A phenylalanine lies amid the leucines of a hydrophobic patch on the target, a zinc-ribbon domain-containing protein from Thermodesulfobacteriota. A helical minibinder of 79 residues was modelled against this patch, and each variant was built on and compared with the incumbent, the best design so far. All structures and binding effects described here were predicted by computation rather than measured.

Target sequence: MTIACPACGKKSEDVRECPRCGCELSILEMITRAAARELFMGRESFLAGDMQSAIFHAGKSWYLKKSPEAARLAFLSALSVSDLAQVDRWYARASVSAGESVSVKESGSGGAGEPAG

Starting binder: NSKEYEEFVEFLSKSKDPDVRLLARYLKSRPVSKKPSKSFLKIIEKNPFSQKSEKRLDKFFSALKSAFKSFKKKLKKNQ

Predicted complex (target, then binder):
Amino acid sequence: MTIACPACGKKSEDVRECPRCGCELSILEMITRAAARELFMGRESFLAGDMQSAIFHAGKSWYLKKSPEAARLAFLSALSVSDLAQVDRWYARASVSAGESVSVKESGSGGAGEPAG
Amino acid sequence: NSKEYEEFVEFLSKSKDPDVRLLARYLKSRPVSKKPSKSFLKIIEKNPFSQKSEKRLDKFFSALKSAFKSFKKKLKKNQ
Repeated sequence: MTIACPACGKKSEDVRECPRCGCELSILEMITRAAARELFMGRESFLAGDMQSAIFHAGKSWYLKKSPEAARLAFLSALSVSDLAQVDRWYARASVSAGESVSVKESGSGGAGEPAG
Repeated sequence: NSKEYEEFVEFLSKSKDPDVRLLARYLKSRPVSKKPSKSFLKIIEKNPFSQKSEKRLDKFFSALKSAFKSFKKKLKKNQ
């Protein structure tokens, strides 16, 4: 699994600490793994017909680490239970929340994304 | 609103995208069945992890997004 160090941006695989700055990467790896696990559970819930669980797990996955797959799953699940408010919510998140930074995974701008400043 | 939902499903059934039409067929059958139909499951069986399924899903969601946008514009006319 390749993870970019949050402090310096160096990408590393299978390391516990960033080799450049010494930052511990195990928490970031856990978050990435948790996002993948939630997405898997969401897909399994969707296939079982449990759309509320599918929306819940897809939503958690998206908030842990945004991905188009999670937003799409939530969108489909909301459609399947005729919840047009959630359909609109997830539609907007999949297309609008990334308005200028749709490709947020790489460009959205790490530097510009200083939330506290 | 179930009436708006039914109108949206009918609008989806006229989409040029065959996967969107399959979704519409599933949504029309839902009052009788809680589980996704076999036809709708074929969209999901293309597996989002597969490169082929991903391209098909991208096309599907683009068509669905366009349909939803058009439908919302139609709803504004009802006011």

## Variant 1: Phe49Tyr and Leu64Asn

The binder's loop residue Phe49 had no steady target contact, while Leu64 in helix 4 rested against the target's Phe75 and Leu79. The variant underperformed in silico and could not be placed reliably. A polar amide probably suited those hydrophobic partners poorly, though neither change was tested alone.

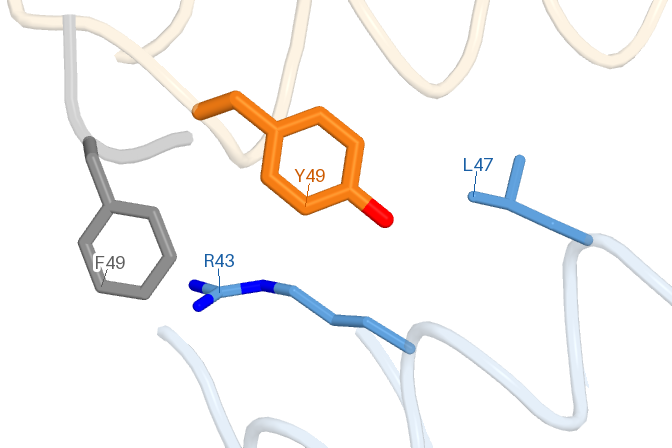
Phe49Tyr on the earlier design's pose, with the old side chain in gray, the new in orange, and target Arg43 and Leu47 in blue. In every panel, a dashed line is a polar contact in that particular model; a bond that most other predictions lack is treated as absent in the text.

## Variant 2: Phe61Asn and Phe68Ser

In binder helix 4, Phe61 touched the target's Arg72, Phe75 and Leu76, and Phe68 met its Val87, Asp88 and Tyr91. Predicted affinity decreased, and no dependable binding mode emerged. Small polar side chains presumably could not cover the same surface as the rings.

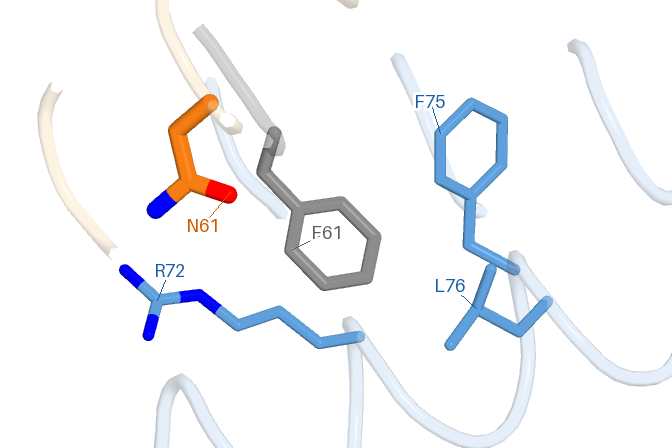
Phe61Asn on the earlier pose, with target Arg72, Phe75 and Leu76.

## Variant 3: Tyr5Gln and Pro36Val

Tyr5 in binder helix 1 hydrogen-bonded to the backbone of target Leu79 and lay against Ser82 and Leu84. Pro36 in helix 3 touched target Met51. This pair underperformed in silico, leaving the binder's placement uncertain. Glutamine can hydrogen-bond too, so losing the ring may have mattered, as may losing proline's rigidity.

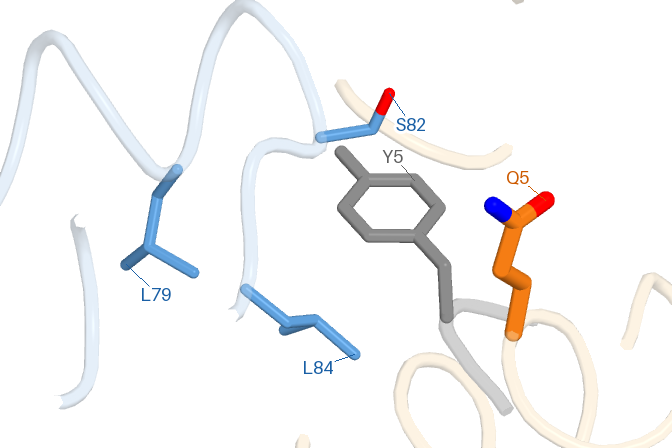
Tyr5Gln on the earlier pose, with target Leu79, Ser82 and Leu84.

## Variant 4: Phe60Ile and Phe68His

The binder's Phe60, in helix 4, made no consistent contact, whereas Phe68 leaned on target Val87, Asp88 and Tyr91. Predicted affinity fell, with no trustworthy pose. Histidine kept a ring but was perhaps too polar for this patch.

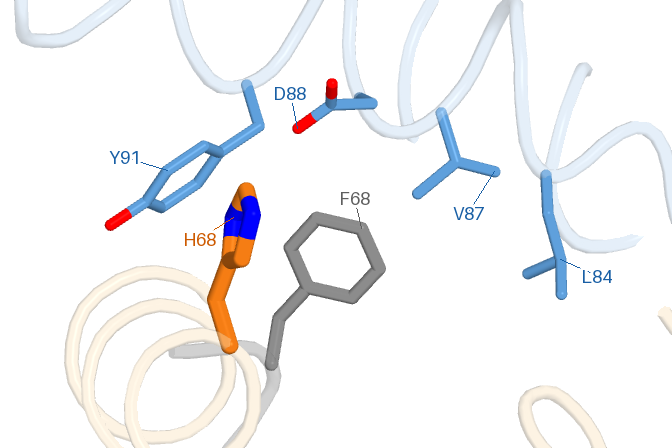
Phe68His on the earlier pose, with target Leu84, Val87, Asp88 and Tyr91.

## Variant 5: Phe40His and Phe68Asp

Phe40 in binder helix 3 touched target Phe46, and the binder's Phe68 sat beside target Asp88. The variant underperformed in silico and found no convincing fit. Both changes removed hydrophobic surface, and the aspartate may also have been repelled by Asp88.

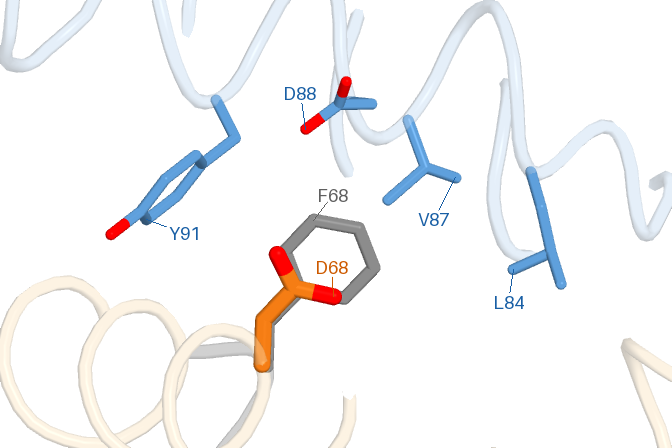
Phe68Asp on the earlier pose, with target Leu84, Val87, Asp88 and Tyr91.

## Variant 6: Asp58Ser and Phe60Asn

In binder helix 4, Asp58 formed a salt bridge with target Arg72, while Phe60 had no regular target partner. Predicted affinity decreased, so the starting design remained the incumbent. The pose was uncertain, but the lost charge pair or a less stable helix could have been responsible.

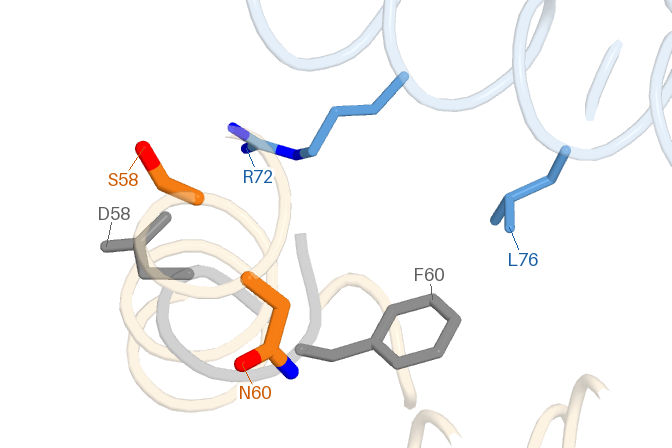
Phe60Asn and Asp58Ser, with target Arg72 and Leu76.

## Variant 7: Ile44Leu and Lys65Phe

Ile44 in binder helix 3 contacted target Phe46 and Leu47, and Lys65 in helix 4 lay against target Tyr91. Predicted affinity increased greatly, making this variant the incumbent.

Phe65 reached the target's Arg72, Phe75, Tyr91 and Ala94, while Leu44 met its Phe46 and Leu76. The binder's Pro36 and Leu41 also gained contact with target Phe46, and its Phe68 replaced Phe61 against target Phe75. A flat, nonpolar ring probably filled the space by the target's aromatics better than lysine, although leucine's different branching may have helped too.

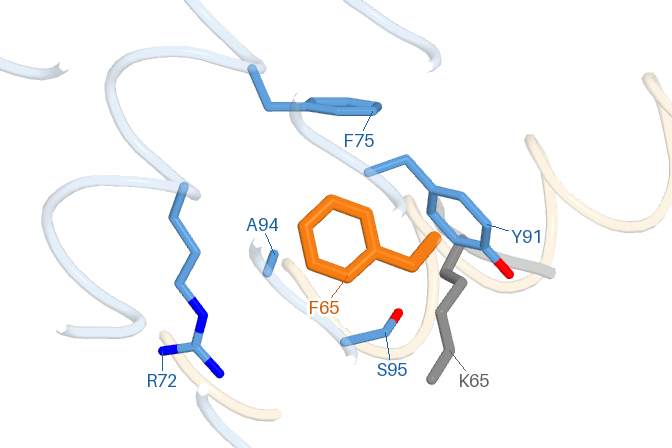
Lys65Phe, with target Arg72, Phe75, Tyr91 and Ala94.

## Variant 8: Tyr26Asn and Phe65Glu

Tyr26 in binder helix 2 only grazed target Met51 and Ser80, while Phe65 sat among target Arg72, Phe75, Tyr91 and Ala94. The variant underperformed badly in silico and had no reliable pose. Placing a charge in a largely nonpolar spot was the likelier cost.

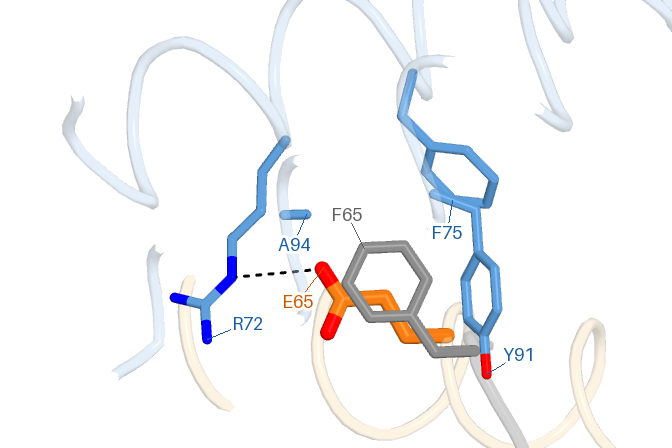
Phe65Glu, with target Arg72, Phe75, Tyr91 and Ala94.

## Variant 9: Pro36Ile and Leu57Glu

The binder's Pro36 touched target Phe46 and Met51, and Leu57 in helix 4 had no lasting contact. This variant outperformed the incumbent in silico, and both changes were carried forward.

Glu57 formed salt bridges with target Arg43 and Arg72, whereas Ile36 made no steady contact. Charge pairing plausibly drove the gain, even though the binder's Lys46 now lay against the similarly charged Arg43. An indirect contribution from Ile36 remained possible.

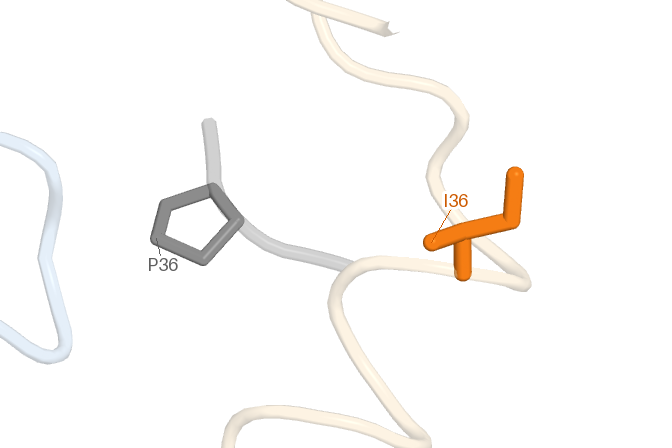
Pro36Ile, with the old binder laid onto the new pose and no target residue near enough to draw.

## Variant 10: Leu41Phe and Phe61Glu

Leu41 in binder helix 3 nestled against target Phe46 and Leu47, and the binder's Phe61 against target Arg72 and Leu76. Predicted affinity dropped sharply, and no clear pose emerged. Despite the nearby arginine, glutamate was probably a poor cover for Leu76, and the bulkier Phe41 may have crowded its neighbours.

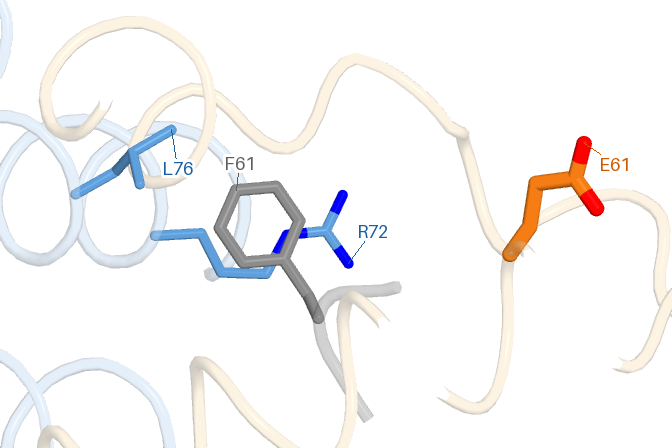
Phe61Glu on the earlier pose, with target Arg72 and Leu76.

## Variant 11: Tyr5Phe and Phe65Lys

The binder's Tyr5 hydrogen-bonded to the backbone of target Leu79, and its Phe65 lay against target Phe75 and Tyr91, among others. A large decrease in predicted affinity followed, with no dependable placement. Losing the hydroxyl at position 5, the ring at 65, or both could explain it.

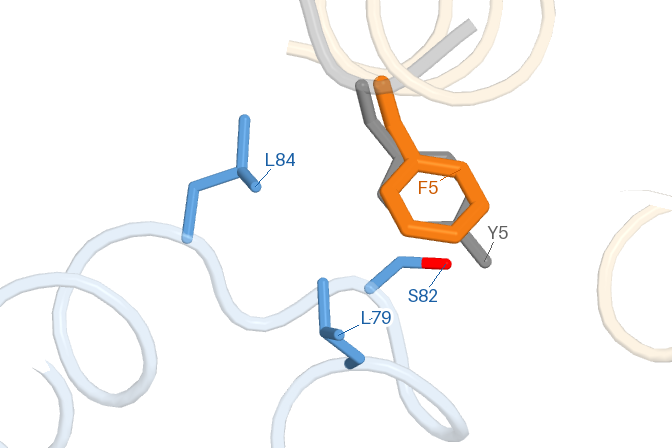
Tyr5Phe, with target Leu79, Ser82 and Leu84.

## Variant 12: Tyr5Arg and Lys76Arg

The binder's Tyr5 touched target Leu79, Ser82 and Leu84, while its Lys76 in helix 4 had no steady partner. The variant underperformed by a wide margin in silico.

Arg5 hydrogen-bonded to target Ser82 but no longer held Leu79 or Leu84, and the binder's Arg76 stayed unengaged. Binder Lys46 gained a salt bridge to target Glu69, but binder Leu27 also lost target Leu79. Uncovering that leucine probably outweighed the new polar contacts.

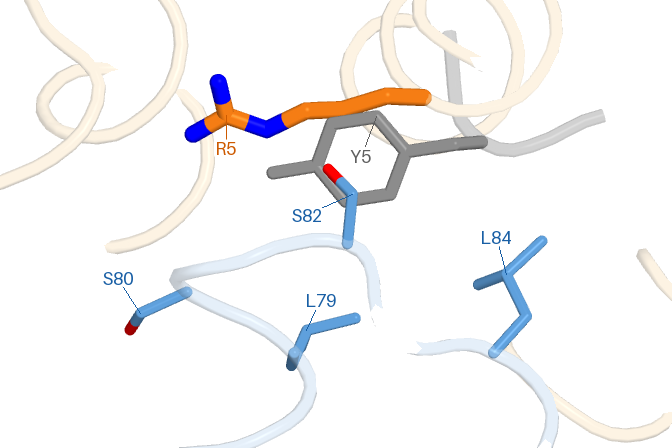
Tyr5Arg, with target Leu79, Ser80, Ser82 and Leu84.

## Variant 13: Glu57Asp and Phe65Lys

The binder's Glu57 bridged target Arg43 and Arg72, and its Phe65 contacted target Arg72, Phe75, Tyr91 and Ala94. Predicted affinity decreased steeply. The binder shifted, with Asp57 reaching only Arg72 and Lys65 only Tyr91. The shorter acid and the missing ring may both have contributed.

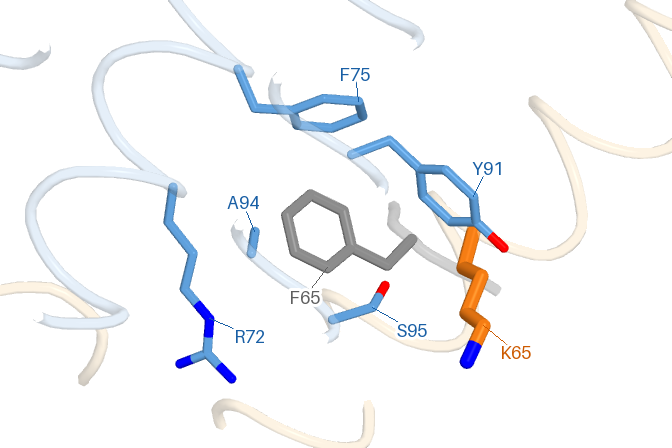
Phe65Lys, with target Arg72, Phe75, Tyr91 and Ala94.

## Variant 14: Leu44Ile and Phe65Lys

These changes restored two of the binder's starting residues. Leu44 had touched target Phe46 and Leu76 and made a backbone hydrogen bond to Arg43, while Phe65 had covered the target's Phe75 and Tyr91. The variant heavily underperformed in silico and could not be placed with confidence. That supported the value of Leu44 and Phe65 together, without separating them.

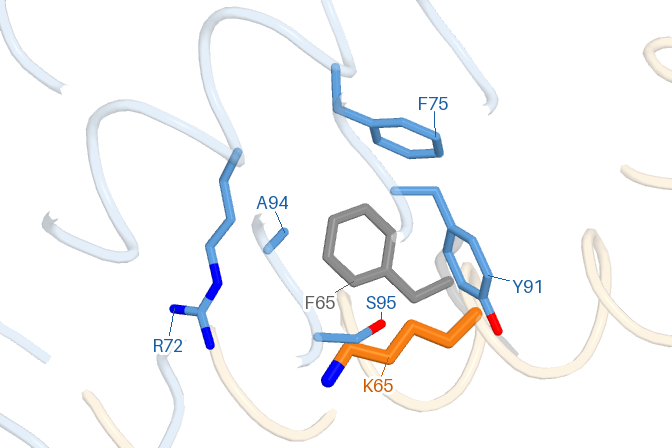
Phe65Lys, beside target Arg72, Phe75, Tyr91, Ala94 and Ser95.

## Variant 15: Asn1Gln and Glu57Gln

Asn1, at the binder's tip, had no steady contact, while its Glu57 paired with target Arg43 and Arg72. Predicted affinity decreased. Gln1 merely brushed target Ser82, and Gln57 target Arg72. The binder's Leu41 lost target Phe46, and its Leu44 lost the hydrogen bond to Arg43. Since glutamine is about glutamate's size, the missing charge was the likely cause.

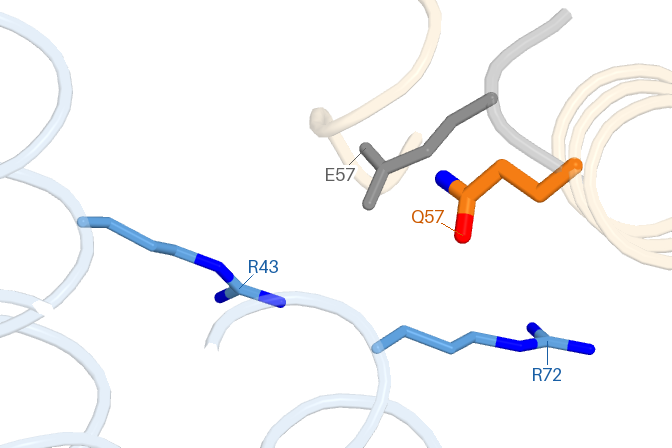
Glu57Gln, with target Arg43 and Arg72.

## Variant 16: Tyr26Lys and Lys69Leu

The binder's Tyr26 skimmed target Phe46, Met51 and Ser80, and Lys69 in helix 4 lightly touched target Tyr91. The variant underperformed in silico. Lys26 made no steady contact and Leu69 only grazed Tyr91, while target Arg43 lost its bonds to the binder's Leu44 and Glu57. Contacts at the changed positions did not explain the result.

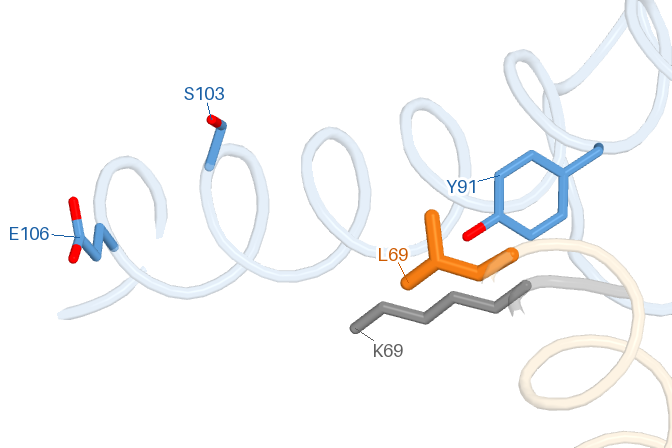
Lys69Leu, with target Tyr91, Ser103 and Glu106.

## What the target wants

The best design was variant 9, carrying Pro36Ile, Ile44Leu, Leu57Glu and Lys65Phe. It far outperformed the starting binder in silico, with a confidently modelled interface.

Final binder: NSKEYEEFVEFLSKSKDPDVRLLARYLKSRPVSKKISKSFLKILEKNPFSQKSEKREDKFFSALFSAFKSFKKKLKKNQ

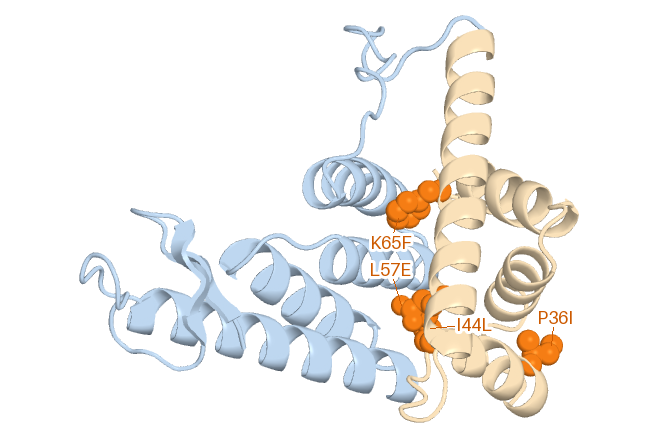
The final complex, with the target in pale blue, the binder in pale orange and the changed side chains as orange spheres.

The predictions favored a broad hydrophobic face. Phenylalanines at binder positions 61, 65 and 68 together covered the target's Phe75, Leu76, Val87 and Tyr91, helped by binder Leu64. The binder's Phe40, Leu41 and Leu44 gathered around target Phe46, and its Tyr5 offered target Leu79 both a ring and a hydrogen bond.

They also favored acids facing the target's arginines: glutamate at binder position 57, long enough to reach Arg43 and Arg72, and aspartate at 58 beside Arg72.

Changes always came in pairs, so these individual preferences are inferences. With that limit, the predictions argued against polar or charged side chains at binder positions 40, 61, 64, 65 and 68, against replacing Tyr5, and against shortening or neutralizing Glu57.